Client: My target is small ribosomal subunit protein cS23, from a eukaryote: MQKFVWKVVCLENKIAICLDQQLADKTSPVTEYFFWPQSDAWDELNKLLESKPWITLSNRIFVLNILTDLINYWDEKKSFDQSDWPLLKEKFPDVVFIYIK

My starting minibinder is: MSERERFLLRAAEAFESGIRDPRFTESAKRNFRAGLREVRRGEPSPRTIRQGKVNILQLAEKREEAARRQ

Predicted complex (target, then binder):
């Protein structure tokens, strides 16, 4: 079964989100990056995933649940600082968090 | 019936289904109950709209699975 992985770039006052597909030891992009809250990343990613008929309904639901929880948590905290990384990995072990300097 | 009213009805149905579904954690069900209250009031927050859209898909998948077993 192919596995999907969210990647999140943690920036000042925003996050950038994309979905990758993990195939054995390689990953390939499923989507480009979308920003939150600067744009409605949830809506854009939901529409994009719906447009890809090769993604099963079950997989789409699974990744959307993670995305929904992630965005809600960001909205509560308003930042994902590097000091938050241990808690973020505990709450979202399947999400790849990327910090840029 | 408007698109908004149709969404509210579908989201309410989906939240109710999730609340009764033993596969969801109590934490998830608390969110569904809060969302259901907002939807019934006709004033769902953006957070509840997103959760409602996901729950609608989950109910659709559940119904498709049930249909295949018959």
């Amino acid at each position: 079964m192919q596995k999907f992985v969210w990647k999140v770039v943690c920036l000042e006052n925003k996050i950038a989100i994309c979905l990758d597909q993990q195939l054995a030891d390689k990953t390939s992009p499923v989507t480009e990056y979308f920003f939150w809250p600067q744009s409605d990343a949830w809506d854009e990613l939901n529409k994009l995933l719906e447009s890809k008929p090769w993604i099963t309904l079950s997989n789409r639901i699974f990744v959307l649940n993670i995305l929904t929880d992630l965005i809600n948590y960001w909205d509560e905290k308003k930042s994902f600082d590097q000091s938050d990384w241990p808690l973020l990995k505990e709450k979202f072990p399947d999400v790849v968090f990327i910090y840029i300097k | 019936m408007s698109e908004r009213e149709r969404f509210l009805l579908r989201a309410a149905e989906a939240f109710e289904s999730g609340i009764r579904d033993p596969r969801f954690t109590e934490s998830a069900k608390r969110n569904f109950r809060a969302g259901l209250r907002e939807v019934r009031r006709g004033e769902p927050s953006p957070r509840t709209i997103r959760q409602g859209k996901v729950n609608i898909l989950q109910l659709a998948e559940k119904r498709e699975e049930a249909a295949r077993r018959q």

How does it sit?

Consultant: It lies with its third helix against a mostly helical face of the target. The binder's Arg47 rests on the target's Asn72. Its Arg50 and Lys53 flank the target's Trp42 and form salt bridges to Asp75 and Asp43 respectively. Farther along, its Leu57, Gln58 and Glu61 meet a largely hydrophobic patch around the target's own Leu57 and Ile61. Every structure and change in binding here is computed, not measured.

Client: My edits are all to the binder, and the start is the current lead. True or false: with methionine in place of Gln51, lysine in place of Gln58, arginine in place of Glu61 and threonine in place of Glu64, it no longer binds as well.

Consultant: True; predicted binding is far weaker, with no reliable pose. Gln58 and Glu61 both lean on the target's Ile61, and Glu61 hydrogen-bonds to its Ser58. Positive charges may suit that patch poorly, but no edit is isolated.

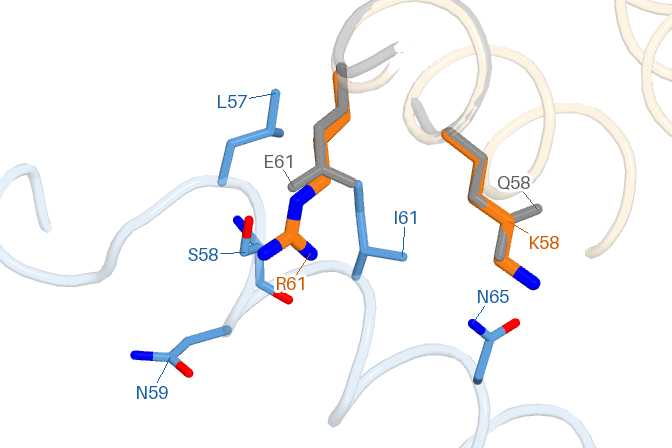
Arginine in place of Glu61 and lysine in place of Gln58, overlaid on the earlier pose near the target's Leu57, Ser58 and Ile61, with old side chains gray, new ones orange and target residues blue. Here and below, any dashes link polar atoms that lie close in one sampled model; the text follows the consensus of the predictions, so the two can differ.

Client: Would methionine in place of both Arg50 and Lys53, valine in place of Gln58 and aspartate in place of Glu64 strengthen the grip?

Consultant: No, the predicted grip weakens sharply, and the binder finds no convincing position. Methionine could still lie against the target's Trp42, but cannot form salt bridges to Asp75 or Asp43, a plausible cost.

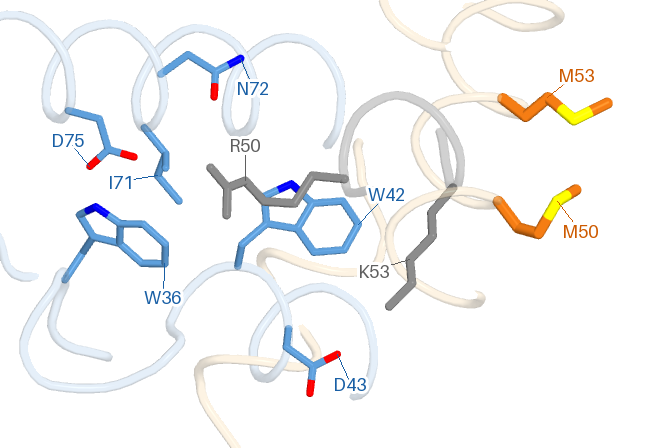
Methionine in place of Arg50 and Lys53, overlaid on the earlier pose near the target's Trp42, Asp43 and Asp75.

Client: Would aspartate in place of Gln51, isoleucine in place of Leu57, arginine in place of Glu61 and glutamine in place of Glu64 help or hurt?

Consultant: Hurt badly, by the prediction, leaving the pose uncertain. The binder's Leu57 nestles against the target's Leu57, Arg60 and Ile61. Isoleucine branches nearer the backbone and may fit awkwardly, though the other edits could also be responsible.

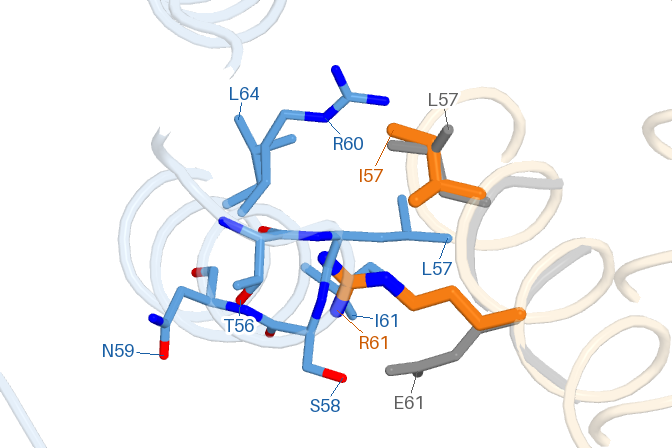
Arginine in place of Glu61 and isoleucine in place of Leu57, overlaid on the earlier pose near the target's Leu57, Arg60 and Ile61.

Client: True or false: with alanine in place of Lys62, the binder falls behind the current lead.

Consultant: False; it is predicted to bind better, and becomes the current lead. Neither side chain at this third-helix position keeps contact with the target, so contacts don't explain the gain. Alanine may steady the helix.

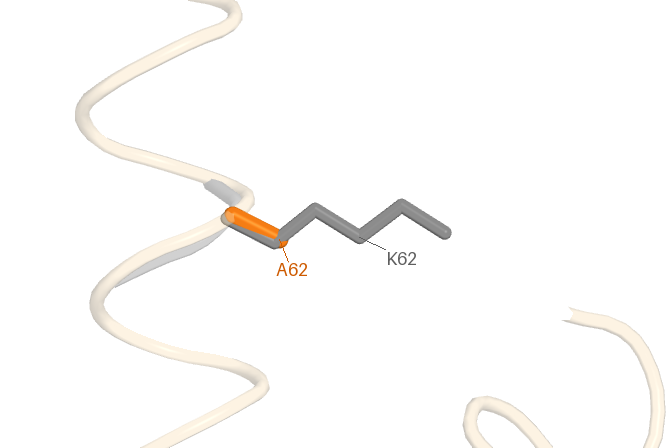
Alanine in place of Lys62, with no target residue close enough to draw.

Client: Would asparagine in place of Arg50 tighten the hold?

Consultant: No, the modelled hold is much weaker, with no trustworthy pose. In the current lead, Arg50 lies against the target's Trp36 and Trp42 while pairing with Asp75. Asparagine, short and neutral, probably cannot do both jobs.

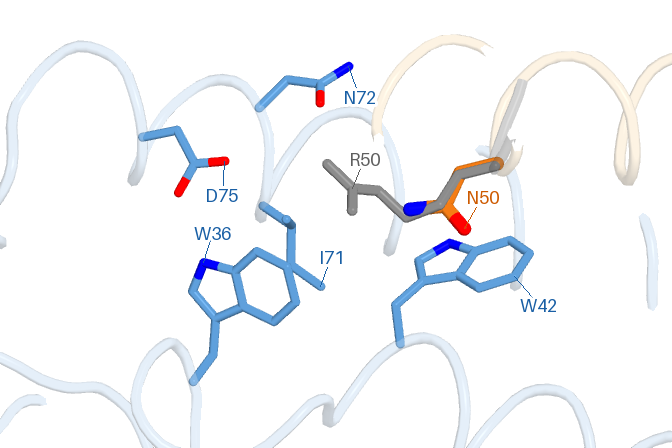
Asparagine in place of Arg50, overlaid on the earlier pose near the target's Trp36, Trp42 and Asp75.

Client: Would proline in place of Thr25, alanine in place of Gly35, lysine in place of Ala60 and leucine in place of Glu61 help or hurt?

Consultant: Help, the prediction says, so this mutant becomes the current lead. Leu61 gives up the hydrogen bond to the target's Ser58 but still covers its Leu57, Ser58 and Ile61. Lys60 settles against the target's Leu57, which alanine only grazes. Better hydrophobic cover may be the reason. Pro25, in a loop, and Ala35, in the second helix, make no lasting target contact but could stiffen the fold.

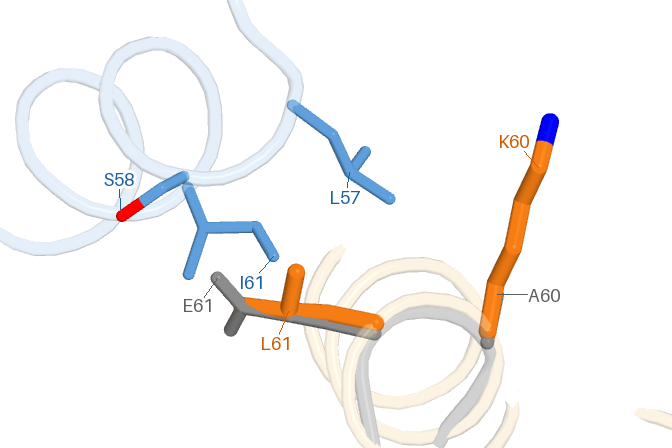
Leucine in place of Glu61 and lysine in place of Ala60, beside the target's Leu57, Ser58 and Ile61.

Client: True or false: with lysine in place of Arg47, glutamine in place of Arg50, glutamate in place of Leu61 and alanine in place of Glu64, binding slips.

Consultant: True; computed binding falls a long way, and no dependable pose remains. Glutamine cannot keep the salt bridge to the target's Asp75, and glutamate returns charge to the hydrophobic patch. Both ends of the interface change, so the cause is unclear.

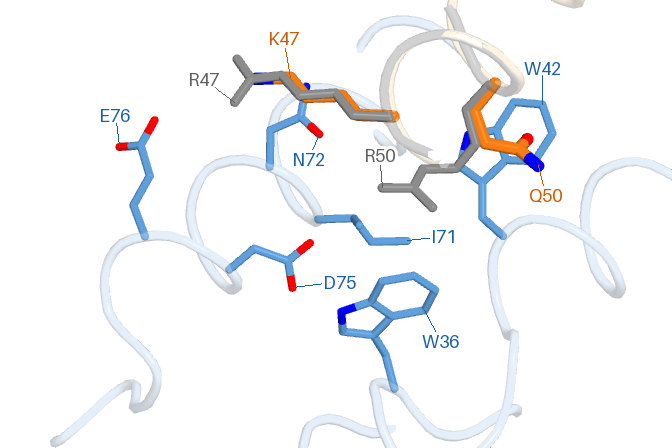
Glutamine in place of Arg50 and lysine in place of Arg47, overlaid on the earlier pose near the target's Trp42, Asn72 and Asp75.

Client: Would glutamate in place of Leu9, alanine in place of Arg41, methionine in place of Gln58 and glutamine in place of Glu64 strengthen the grip?

Consultant: Yes, predicted binding strengthens, and all these edits pass into the current lead. Met58 rests on the target's Ile61, which Gln58 by now only brushes. That hydrophobic pairing could explain the gain, but isn't tested alone. Position 64 still skims the target's Leu57, while positions 9 and 41, in the first and second helices, have no steady contact.

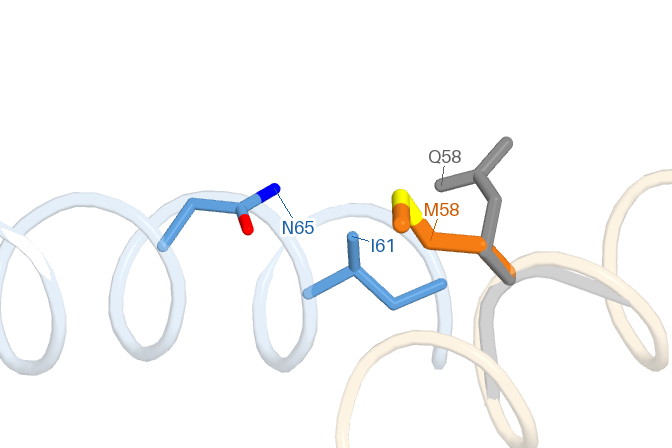
Methionine in place of Gln58, beside the target's Ile61 and Asn65.

Client: Would histidine in place of Val54 help or hurt?

Consultant: It is predicted to hurt greatly, and the binder has no clear placement. Val54 sits against the target's Trp42, midway along the interface. A larger, polar ring probably fits that spot poorly.

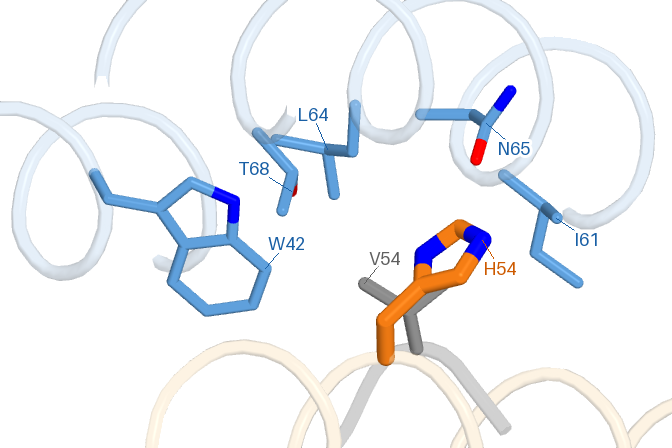
Histidine in place of Val54, near the target's Trp42, Leu64 and Thr68.

Client: True or false: with glutamate in place of Arg50, the binder no longer matches the current lead.

Consultant: True; it is expected to bind far less well, without a credible pose. A negative charge would face the target's Asp75, likely turning attraction into repulsion.

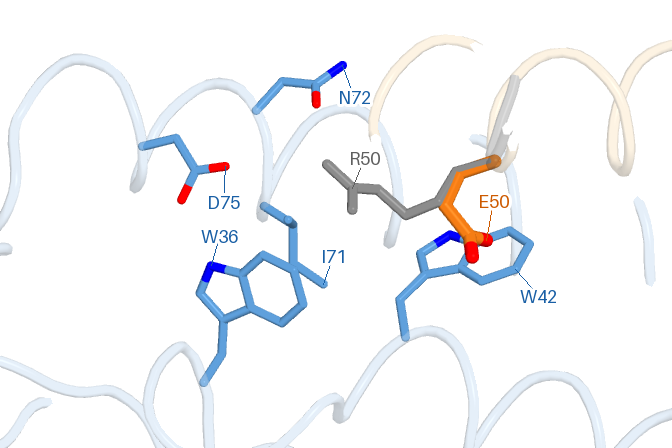
Glutamate in place of Arg50, overlaid on the earlier pose near the target's Trp36, Trp42 and Asp75.

Client: Would leucine in place of Arg47 firm up the grip?

Consultant: No, the computed grip is far weaker. Leucine still touches the target's Asn72, so contacts alone don't explain it. Arginine's charge may suit the neighborhood, which includes the target's acidic Asp75 and Glu76.

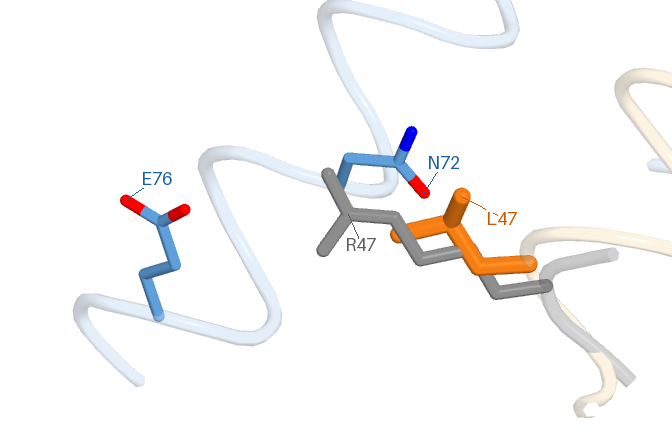
Leucine in place of Arg47, beside the target's Asn72 and Glu76.

Client: Would asparagine in place of Arg47, glycine in place of Arg50, isoleucine in place of Lys53 and asparagine in place of Val54 help or hurt?

Consultant: Hurt severely, in the prediction, and the binder sits differently. Asn47 now meets the target's Glu12 and Ile53 its Phe35, while Gly50 and Asn54 graze its Lys14. These residues lose their old partners, including Trp42 and the aspartates, and the new ones apparently don't compensate.

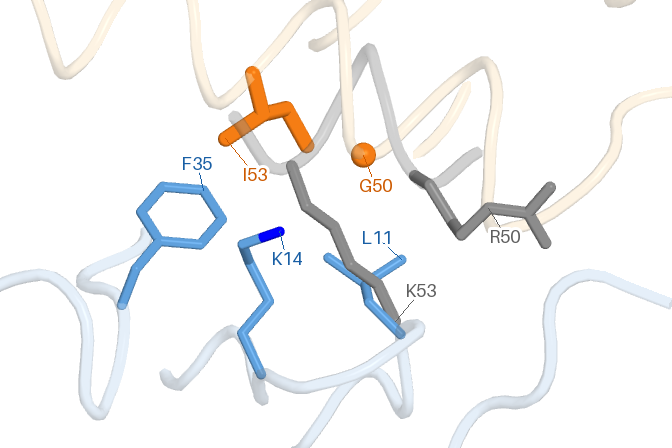
Glycine in place of Arg50 and isoleucine in place of Lys53, with the old binder overlaid on the new pose near the target's Leu11, Lys14 and Phe35.

Client: True or false: with serine in place of Arg47, glutamate in place of Gln51, glutamine in place of Lys53 and phenylalanine in place of Leu57, the binder loses ground.

Consultant: True; predicted binding drops steeply and the pose is unresolved. Losing Lys53's charge removes the salt bridge to the target's Asp43, and phenylalanine may crowd its Arg60 and Ile61. Neither effect is isolated.

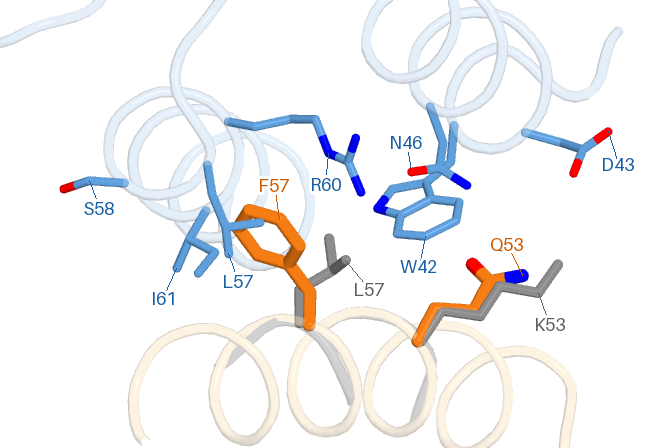
Phenylalanine in place of Leu57 and glutamine in place of Lys53, overlaid on the earlier pose near the target's Trp42, Asp43, Arg60 and Ile61.

Client: Would glutamine in place of Arg50, glutamate in place of both Gln51 and Lys53, and valine in place of Leu61 strengthen binding?

Consultant: No, modelled binding is much weaker, with no settled pose. The salt bridges are forfeited, and added negative charge probably repels the target's aspartates. Valine also offers its hydrophobic patch less surface.

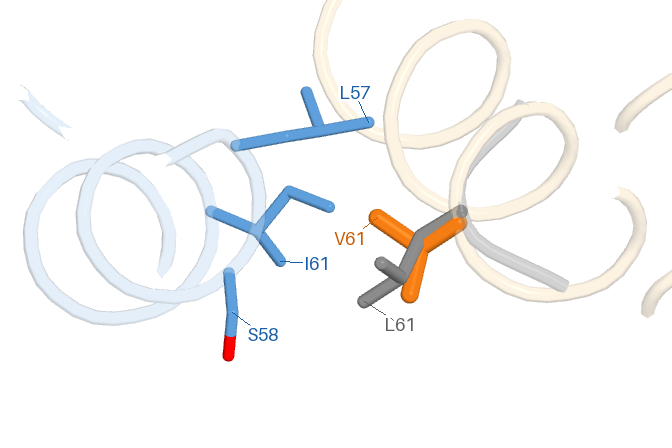
Valine in place of Leu61, overlaid on the earlier pose near the target's Leu57, Ser58 and Ile61.

Client: Would arginine in place of Gln51, tyrosine in place of Lys53, isoleucine in place of Val54 and phenylalanine in place of Leu57 help or hurt?

Consultant: Hurt considerably, as computed, with no placement to trust. Every side chain grows, so crowding around the target's Trp42 and Ile61 is plausible. Tyrosine also cannot form a salt bridge to its Asp43.

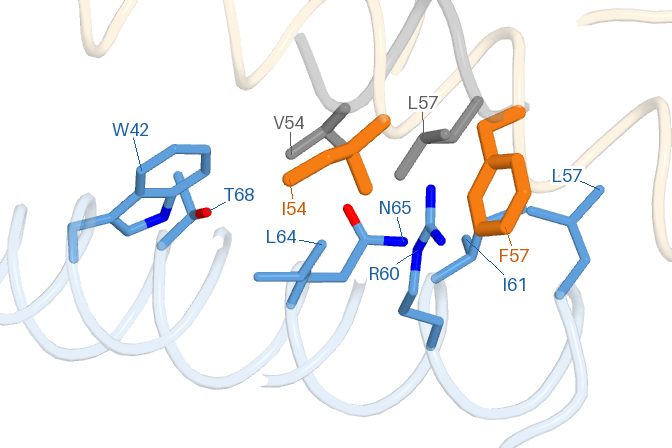
Phenylalanine in place of Leu57 and isoleucine in place of Val54, overlaid on the earlier pose near the target's Trp42, Ile61 and Leu64.

Client: True or false: with glutamine in place of both Glu38 and Met58, leucine in place of Val54 and alanine in place of Leu61, the binder trails the current lead.

Consultant: True, and by a wide predicted margin. Leu54 meets the target's Leu64 and Asn65 instead of Trp42, and Ala61 keeps only its Leu57. Gln58 gains a hydrogen bond to the target's Asn65, and Arg47 a salt bridge to its Glu76, but these seemingly don't offset the lost packing. Position 38 has no steady contact either way.

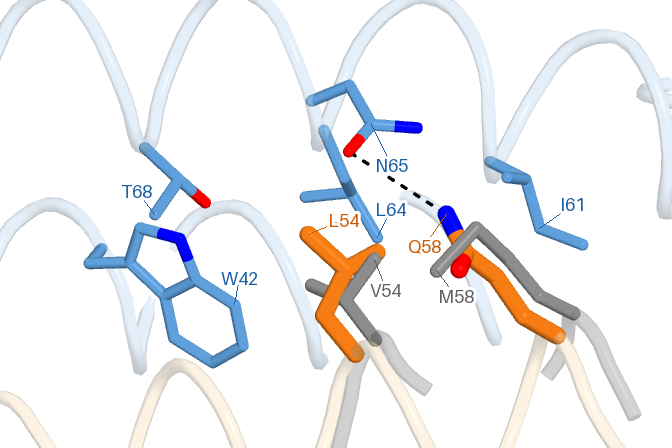
Leucine in place of Val54 and glutamine in place of Met58, near the target's Trp42, Ile61, Leu64 and Asn65.

Client: Would tryptophan in place of Arg50 improve the grip?

Consultant: No, the expected grip is far weaker, and the pose is doubtful. A ring might stack with the target's tryptophans but cannot pair with Asp75 as arginine does. As with asparagine and glutamate, the missing positive charge probably matters.

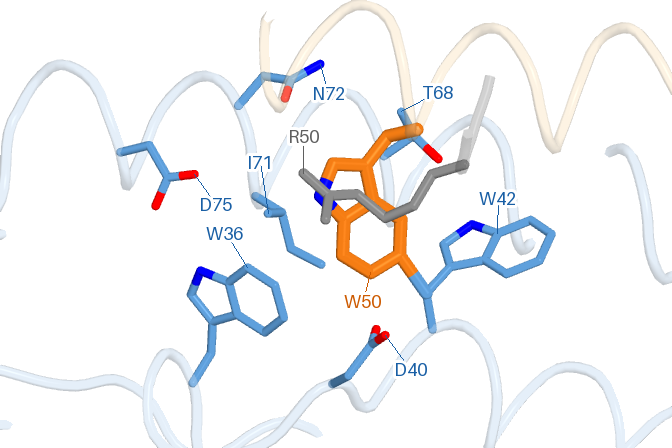
Tryptophan in place of Arg50, near the target's Trp36, Trp42 and Asp75.

Client: Would histidine in place of Arg47 help or hurt?

Consultant: Hurt, the prediction says, though less than leucine. Histidine stays against the target's Asn72 and even adds a hydrogen bond to it, so contacts don't account for the loss. Being shorter and mostly neutral, it may suit this acidic end less well.

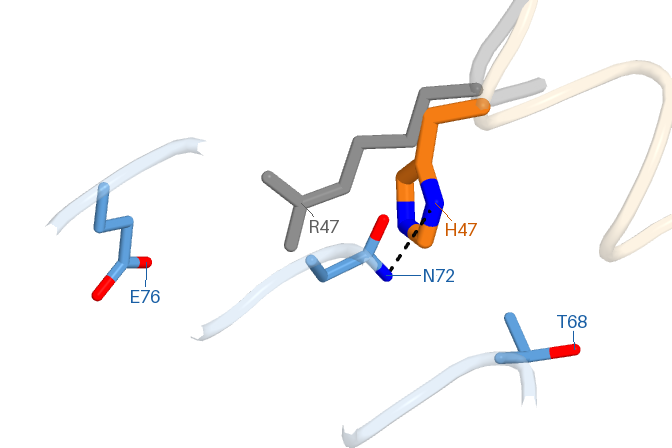
Histidine in place of Arg47, beside the target's Thr68, Asn72 and Glu76.

Client: True or false: with valine in place of Leu57, the binder no longer binds as well.

Consultant: True; predicted binding is far poorer. Valine keeps the target's Arg60 and Ile61 but loses the target's Leu57, suggesting that leucine's extra reach matters.

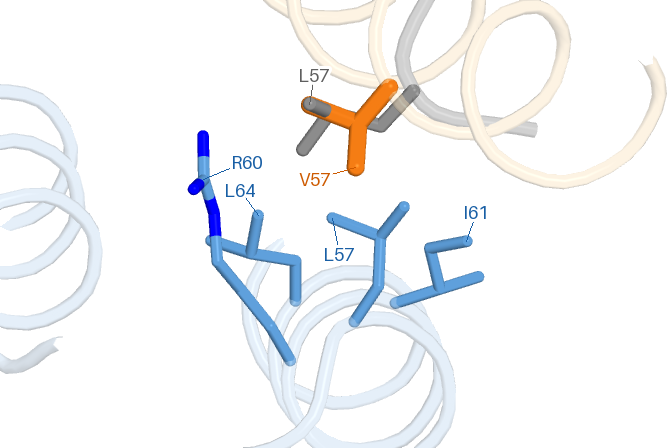
Valine in place of Leu57, beside the target's Leu57, Arg60 and Ile61.

Client: Which design is best overall?

Consultant: The current lead, carrying Glu9, Pro25, Ala35, Ala41, Met58, Lys60, Leu61, Ala62 and Gln64. It is predicted to bind far better than the start, with a confidently modelled interface: MSERERFLERAAEAFESGIRDPRFPESAKRNFRAALREVRAGEPSPRTIRQGKVNILMLKLARQEAARRQ

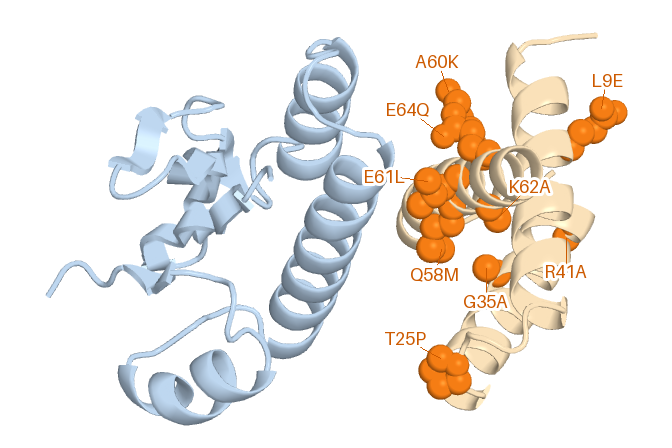
The whole final complex, with the target pale blue, the binder pale orange and side chains that differ from the start as orange spheres.

Client: So what does this target want?

Consultant: The predictions favor a helix that is positive at one end of the interface and hydrophobic at the other. Keep the binder's Arg47 by the target's Asn72, and Arg50 against its Trp36, Trp42 and Asp75. Keep Lys53 by its Trp42 and Asp43, although that position is only changed alongside others.

They also favor compact Val54 against the target's Trp42, and Leu57 reaching into the patch around its Leu57 and Ile61. Met58, Leu61 and the long chain of Lys60 extend that cover, though each arrives with other edits.

Avoid removing or reversing the positive charges, putting a polar ring at position 54, shortening position 57, or trading hydrophobic packing for new polar contacts.